A binder to a protein surface that mixes oily side chains with charged and polar ones faces two chemical tasks. It has to cover the hydrophobic groups closely, and it has to offer partners to the polar groups that it takes away from water. Here the surface belongs to the sulfurtransferase complex subunit TusB of Sessilibacter corallicola, and the binder is a nanobody. All structures and mutation effects are computed predictions, not measurements.

The target sequence: MILHIVSTSPFNSSHLVDCLNVITESDALLLIGDGVYGLTNAHLANIEDKSIKEVFAIKDDCLARALDTTPTPRVLSIDFHQMVEIVERYPLCQSWF

The starting nanobody: QVQLQESGGGLVQAGGSLRLSCAKSGRTYSIYSMGWFRQAPGKEREFVAAIQVITGATNYADSVKGRFTILRDKGMNTAYLQMNSLEPEDTAVYYCAALMVNYDTRPWELFWGQGTQVTVSS

Predicted starting complex, target first:
């Protein structure tokens, strides 16, 4: 069980794509910073095509970029309190930046 | 190594104020966001306040809104929790937590402080 944290925009890097190529059905995805651009149409479809245990995005990062905080039921928009609980649930974190 | 160290706790009478500090030691990490949690004996850990460094967005638990303020030093290594109008129910060990990134080795990590005791007497 790994929490994959993507912090770079899919418009500027391949980090989200690289992450999705190795992520498993027992893993979670957390989008933070510019990584929340992964919730835009074409990139969101790539996430929805994968079997991922949980998908999260930081609410304040979405709001700062004028993005929908609940673009699909599959993505949970979270605050810092929830992020702390999530990070504690996953024994390993992998950063993509 | 990186550590978070809380300070500023102590004994205060109800209605009083305290200012907690959380200082980051070590040099290769940048703080993405940080916050404060508290835990009283026999109770679950409770969220208190958080701040996101990039956006400046703040969030507070309902029980502390209007009384507590989270602040950050412009130097980026210290956060403060200004606690006003303290009540006996605020008595707890207060923990600082931070999500940080290491520019050299790339991992995002969650760090916890050791805790500082706040006691509010009636």
């Amino acid at each position: 069980m790994i929490l994959h944290i993507v912090s770079t925009s899919p418009f500027n890097s391949s980090h989200l794509v690289d992450c999705l190529n190795v992520i498993t059905e027992s893993d979670a995805l957390l989008l933070i910073g510019d990584g929340v651009y992964g919730l835009t149409n074409a990139h969101l479809a790539n996430i929805e095509d994968k079997s991922i245990k949980e998908v999260f995005a930081i609410k304040d990062d979405c709001l700062a970029r004028a993005l929908d905080t609940t673009p699909t039921p599959r993505v949970l928009s979270i605050d810092f309190h929830q992020m702390v609980e999530i990070v504690e649930r996953y024994p390993l974190c992998q950063s993509w930046f | 190594q990186v550590q978070l160290q809380e300070s500023g706790g102590g004994l205060v009478q109800a209605g009083g104020s305290l200012r907690l500090s959380c200082a980051k030691s070590g040099r290769t990490y940048s703080i993405y966001s940080m916050g404060w949690f508290r835990q009283a004996p026999g109770k679950e850990r409770e969220f208190v306040a958080a701040i996101q460094v990039i956006t400046g967005a703040t969030n507070y638990a309902d029980s502390v809104k209007g009384r507590f303020t989270i602040l950050r030093d412009k130097g980026m290594n210290t956060a403060y929790l200004q606690m006003n109008s303290l009540e006996p129910e605020d008595t707890a060990v207060y923990y600082c937590a931070a999500l940080m990134v290491n520019y050299d080795t790339r991992p995002w990590e969650l760090f916890w402080g050791q805790g500082t005791q706040v006691t509010v007497s009636s």

In the starting model, nanobody framework residues Phe37, Phe47 and Trp112 lie against a target helix bearing Phe80, His81 and Val84, while the nanobody's Arg45 forms a salt bridge with target Glu88. Of the nanobody's three binding loops, CDR1 and CDR2 hydrogen-bond to target Asp61, and CDR3 stretches from the helix to target Ile5, Ile32 and Phe97. Each candidate is made by mutating the template, meaning the best nanobody so far, and is compared with it.

## Position 57

What happens when A57P puts a proline into CDR2? The ranking hardly moves, and the template stays. Proline rests against target Asp60 just as alanine does. The nanobody's Trp108 also picks up a hydrogen bond to target Ser7, to no evident advantage.

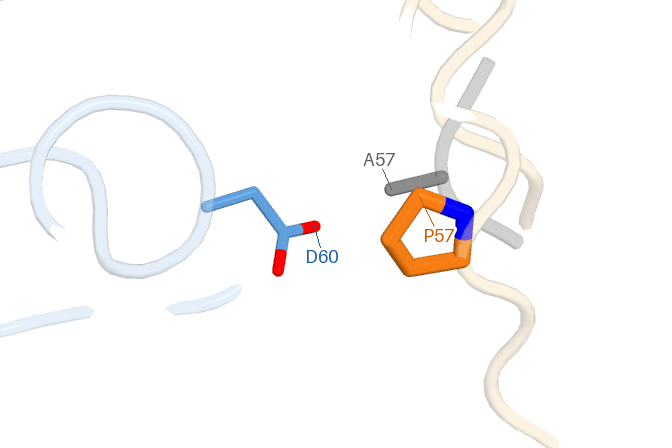
A57P beside target Asp60, with the old side chain in gray, the new one in orange and the target in blue. Each close-up shows one of several predicted models, with close polar atoms joined by dashes; the description keeps to bonds found in a majority of the models.

## Positions 33 and 110

How does the nanobody fare with S33P in CDR1 and L110V in CDR3? This candidate ranks lower and is set aside. In the template, Ser33 touches target Phe80, and Leu110 lies on target Val84 and Val87. The mutant cannot be placed reliably on the target. Proline restricts the backbone and valine shortens a hydrophobic side chain, so either could be responsible.

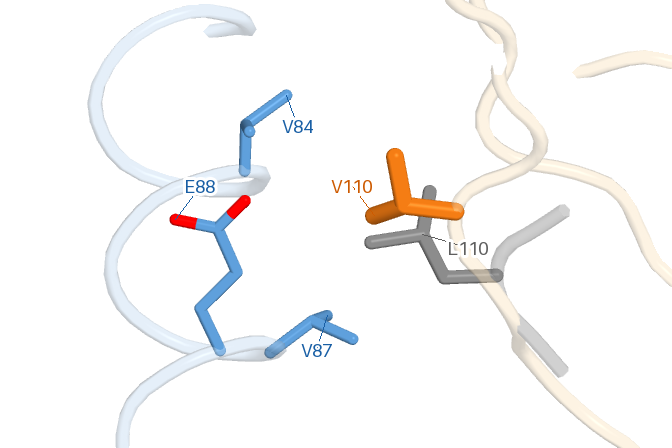
L110V with target Val84, Val87 and Glu88.

## Tyrosine at 108

What follows from W108Y, which gives CDR3 a smaller aromatic ring? The predicted effect is positive, and this candidate becomes the template. Tryptophan covers Ile5 and Ile32 on the target's strands, and tyrosine keeps both contacts while adding target Ser7. A ring tipped with a hydroxyl plausibly suits a hydrophobic patch with a polar edge.

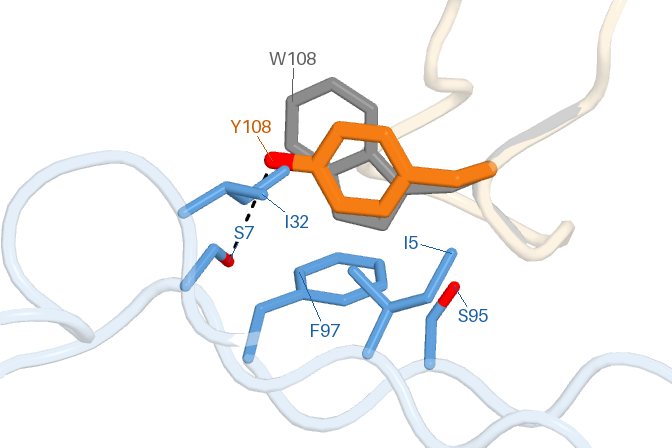
W108Y among target Ile5, Ser7, Ile32, Ser95 and Phe97.

## Glutamate at 108

What if Y108E places a negative charge in the same spot? The candidate ranks far lower, so tyrosine stays. Where the ring meets target Ile5, Ser7 and Ile32 in the template, glutamate yields no dependable model of the complex. A likely reason is the cost of stripping water from a carboxylate to set it against two isoleucines.

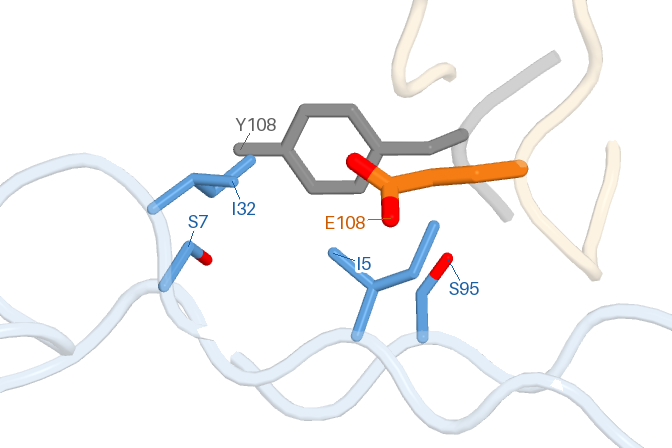
Y108E with target Ile5, Ser7, Ile32 and Ser95.

## Valine at 110

What does L110V do on its own? Its predicted effect is strongly negative, and the template keeps leucine. Leucine spans target Val84 and Val87, whereas valine touches target Met83 and Val87. Valine is one carbon shorter and branches next to the backbone, which may keep it from fitting this face of the helix.

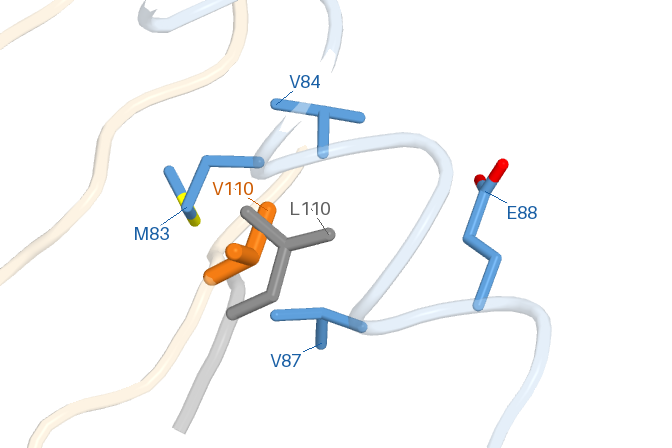
L110V with target Met83, Val84, Val87 and Glu88.

## Valine at 32

How does the interface respond to Y32V in CDR1? The ranking falls sharply, and the mutation is dropped. Tyrosine lies against target Ile32 and Asp61 and hydrogen-bonds to the aspartate. Valine, lacking both its reach and its hydroxyl, holds no consistent contact. Farther away, the nanobody's Phe37 loses target His81 and its Leu110 loses target Val87, suggesting that the tyrosine helps seat the whole binder.

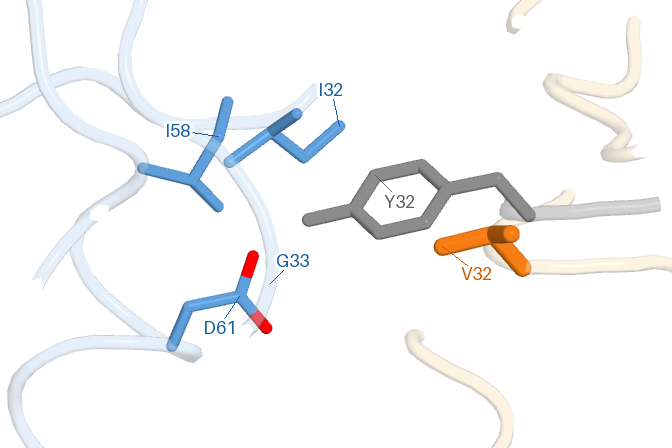
Y32V with target Ile32, Gly33, Ile58 and Asp61.

## Positions 33 and 103

What comes of pairing S33A in CDR1 with Y103H in CDR3? The candidate ranks about level with the template, and neither mutation is kept. Alanine touches target Phe80 as serine does, so the hydroxyl appears dispensable. The nanobody's Tyr103 only grazes target Phe97, leaving little to lose when histidine finds no lasting partner.

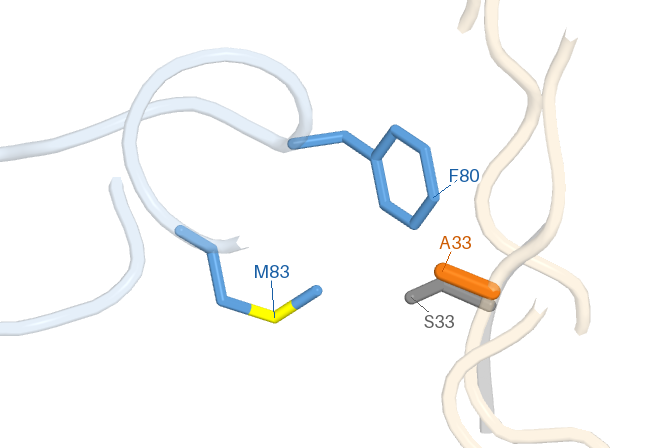
S33A with target Phe80 and Met83.

## Positions 33 and 99

And if S33A comes with L99M in CDR3? This pair ranks higher, and both mutations enter the template. The partners are unchanged: target Phe80 for position 33 and target Met83 for position 99. Flexible methionine may settle more comfortably than leucine, and the previous neutral result with S33A points that way. However, L99M is not tested alone, so the gain belongs to the pair.

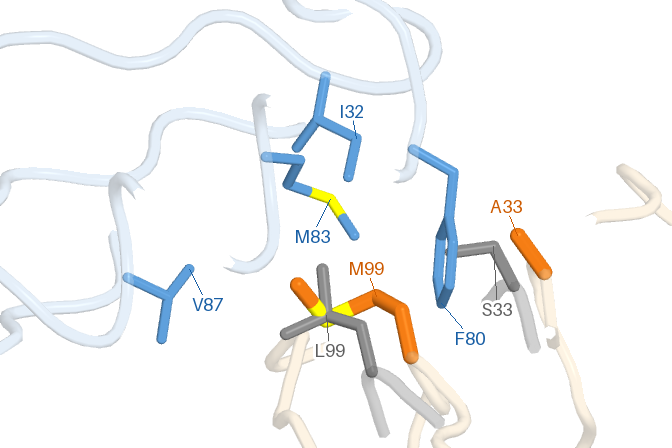
L99M and S33A with target Ile32, Phe80, Met83 and Val87.

## Methionine at 110

What does an unbranched side chain do in L110M? The predicted effect is negative, and leucine remains. Methionine keeps target Val84 but exchanges target Val87 for Phe80. In the nanobody framework, Phe37 loses target His81, and Trp112 loses its hydrogen bond to target Glu88. The longer chain seems to disturb the neighbouring fit along the helix.

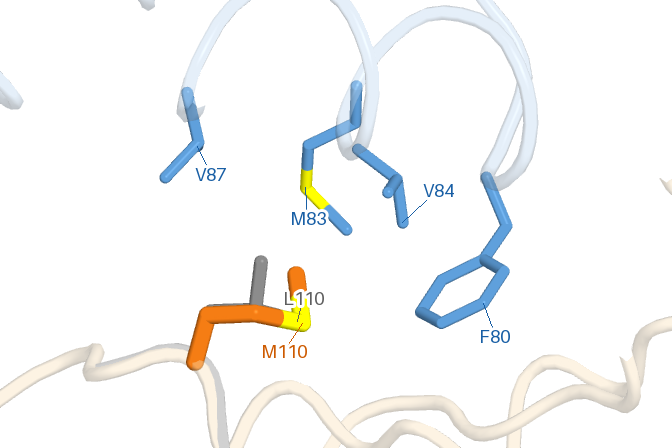
L110M with target Phe80, Met83, Val84 and Val87.

## Lysine at 106

Does it matter when R106K exchanges one positive residue for another in CDR3? The ranking is essentially unchanged, and arginine stays. Arginine only brushes target Ser7 and Phe97, and lysine brushes just the latter. With the charge preserved and so little contact involved, the exchange probably alters little.

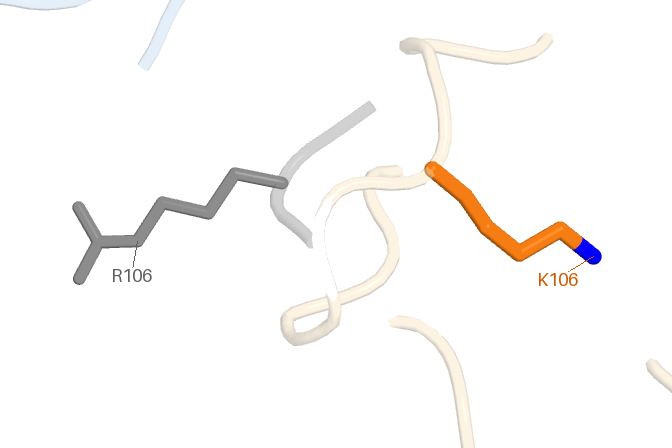
R106K with the old binder overlaid on the new pose and no target residue near enough to draw.

## Isoleucine at 110

How does leucine's isomer compare in L110I? It ranks lower and is not adopted. Isoleucine still touches target Val84 and Val87, but the hydrogen bond from the nanobody's Trp112 to target Glu88 disappears. Since size and hydrophobicity are nearly the same, the position of the branch appears to matter.

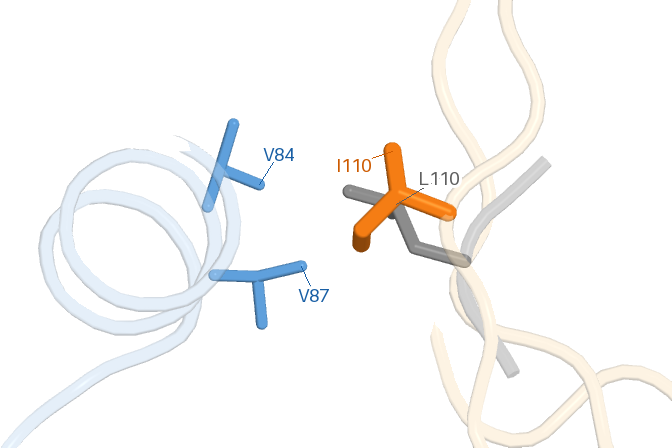
L110I with target Val84 and Val87.

## Valine at 110 in a different background

What does L110V do now that the template carries Ala33 and Met99? Again the candidate ranks far lower and is discarded. Leucine bridges target Val84 and Val87, while the valine variant has no trustworthy placement. The mutations at 33 and 99 evidently do not compensate for the shorter side chain.

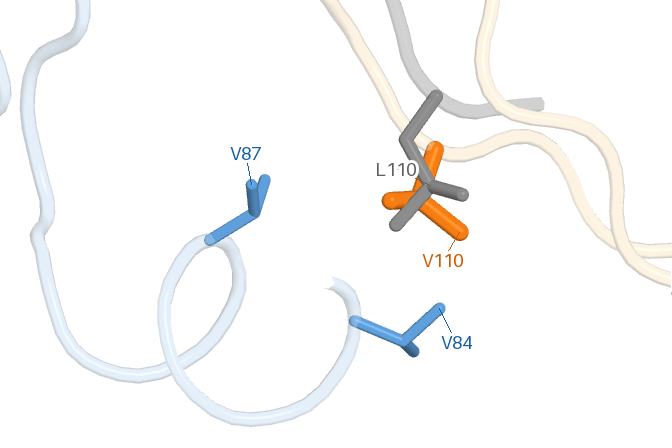
L110V with target Val84 and Val87.

## Positions 32 and 108

What happens when two rings change together, through Y32F and Y108H? The predicted effect is strongly negative, and both tyrosines stay. The nanobody's Phe32 touches target Ser7, Ile32 and Gly33, but has no hydroxyl for the bond to target Asp61. Its His108 keeps target Ser7 and Ile32, adds target Ile5, Ser95 and Phe97, and hydrogen-bonds to both serines.

Elsewhere, the nanobody's Thr55 gains target Ala64, its Asn59 loses a hydrogen bond to target Asp79, and its Pro107 leaves target Phe97. The missing bond to target Asp61 is a plausible cause, though the two mutations cannot be separated. A longer list of contacts need not mean a higher rank.

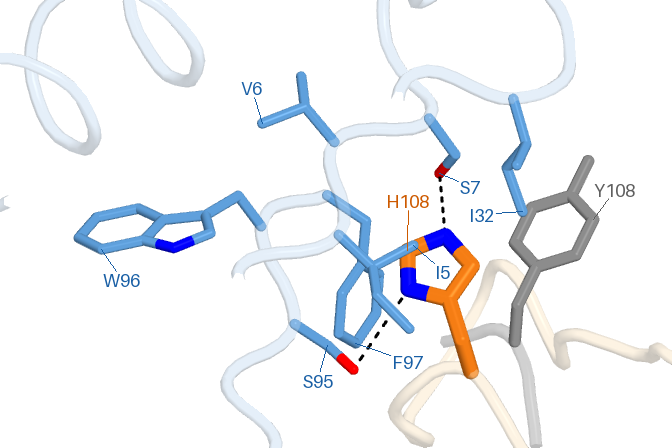
Y108H with target Ile5, Val6, Ser7, Ile32, Ser95, Trp96 and Phe97.

## Arginine at 32

What does Y32R do, bringing a positive charge near target Asp61? It sends the ranking far lower, leaving the template as it is. A salt bridge is conceivable, yet arginine makes no stable contact in place of tyrosine's with target Ile32 and Asp61. The nanobody's Met99 and Leu110 gain target Phe80, but that leucine loses target Val87. Hydrogen bonds from the nanobody's Gln52 to target Asp61 and from its Trp112 to target Glu88 also vanish. Opposite charge seems a poor substitute for a well-placed ring and hydroxyl.

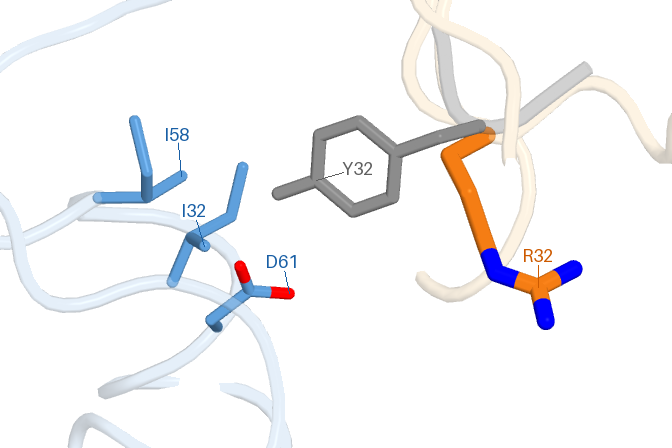
Y32R with target Ile32, Ile58 and Asp61.

## Asparagine at 108

How does a small, neutral amide fare in Y108N? The candidate ranks lower, and tyrosine is retained. Asparagine gives up target Ser7 and Ile32 and finds no regular partner, probably because it is too short and polar for the patch. The nanobody gains contacts from Tyr32 to target Met83 and from Asn102 to target Phe97, but loses those from Phe37 to target His81 and from Pro107 to target Phe97.

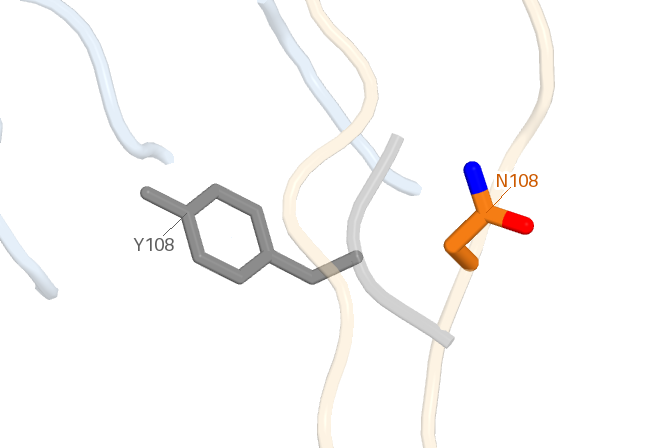
Y108N with the old binder overlaid on the new pose and no target residue within drawing range.

## Asparagine at 110

What does L110N do, with a polar side chain of roughly leucine's shape? It ranks far lower, and leucine stays. The complex can no longer be modelled with confidence. Target Val84 and Val87, which leucine covers, have no side-chain groups to hydrogen-bond with an amide, so this position probably needs hydrophobicity as well as shape.

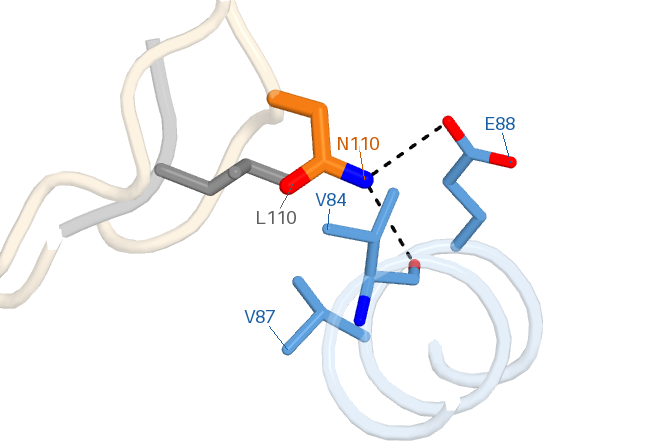
L110N with target Val84, Val87 and Glu88.

## Positions 52 and 108

What results from Q52N in CDR2 together with Y108F? The predicted effect is negative, so neither carries forward. The nanobody's shorter Asn52 keeps the hydrogen bond to target Asp61 but no longer touches target Asp60. Its Phe108 retains target Ser7 and Ile32, adding target Ile5 and a backbone hydrogen bond with target Ser95. Its Tyr32 and Met99 gain target Met83 and Val87, respectively. These contacts do not clearly explain the decline, and either mutation could cause it.

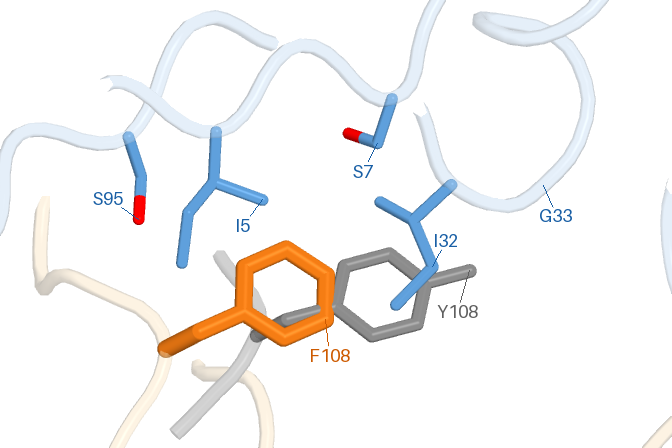
Y108F with target Ile5, Ser7, Ile32, Gly33 and Ser95.

## Methionine at 106

What if R106M removes a positive charge from CDR3? The predicted effect is roughly neutral, and the template keeps arginine. Methionine lies against target Phe97, whereas arginine only skims that ring and target Ser7. Together with the lysine result, this suggests that the position depends little on charge.

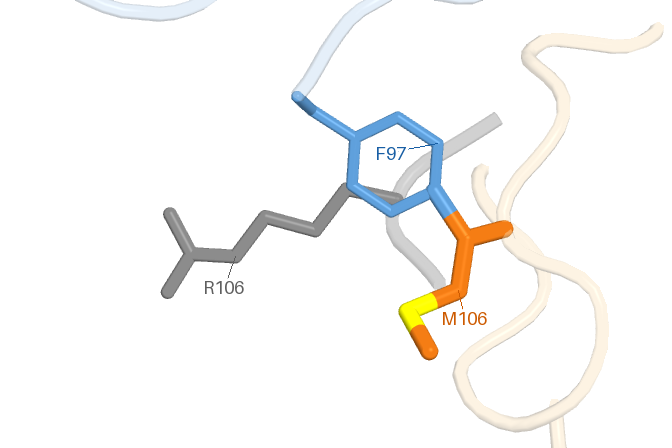
R106M with target Phe97, the old binder overlaid on the new pose.

## Glutamine at 107

What happens when P107Q replaces a proline in CDR3? The candidate ranks far higher and becomes the template. Proline rests on target Phe97, whereas glutamine hydrogen-bonds to Ser95 on a target strand. The nanobody's Val101 and Tyr103 now cover target Phe97, and its Tyr32 gains target Met83. Both the new bond and a less constrained backbone may help the loop settle.

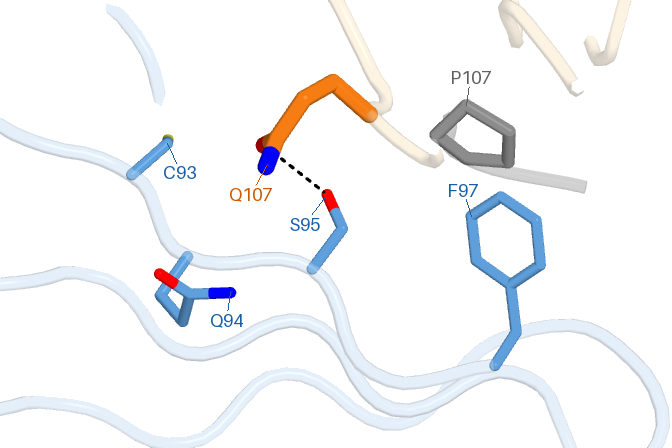
P107Q with target Cys93, Gln94, Ser95 and Phe97.

## What the target asks of a binder

The best design carries S33A, L99M, P107Q and W108Y. It ranks far above the starting nanobody, and its interface is predicted with confidence.

Its sequence: QVQLQESGGGLVQAGGSLRLSCAKSGRTYSIYAMGWFRQAPGKEREFVAAIQVITGATNYADSVKGRFTILRDKGMNTAYLQMNSLEPEDTAVYYCAAMMVNYDTRQYELFWGQGTQVTVSS

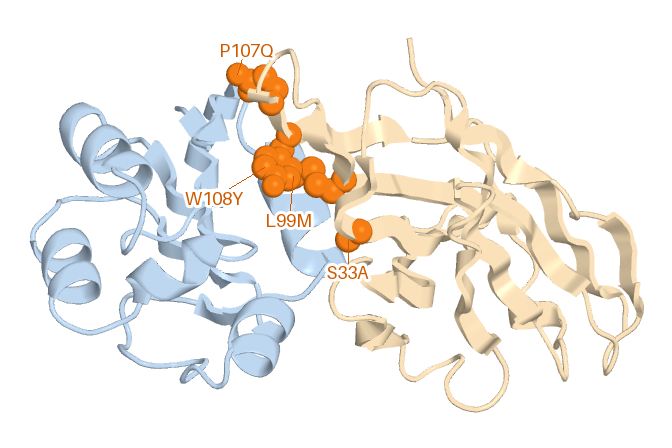
The final complex, with the target in pale blue, the binder in pale orange and the mutated side chains as orange spheres.

The predictions favor three anchors on the nanobody: Tyr32, with a ring for target Ile32 and a hydroxyl for target Asp61; Tyr108, covering target Ile5, Ile32 and Phe97 while hydrogen-bonding to target Ser7; and Leu110, fitted against target Val84 and Val87. They also favor glutamine at 107 as a partner for target Ser95, and the nanobody's Ala33 and Met99 together against target Phe80 and Met83. The framework's aromatic contacts with the helix and its salt bridge to target Glu88 persist, though no mutation tests them.

Nanobody positions 57 and 106 tolerate the substitutions tried. The predictions argue against small or charged side chains at 32 and 108, and against replacing leucine at 110, even with a close hydrophobic relative.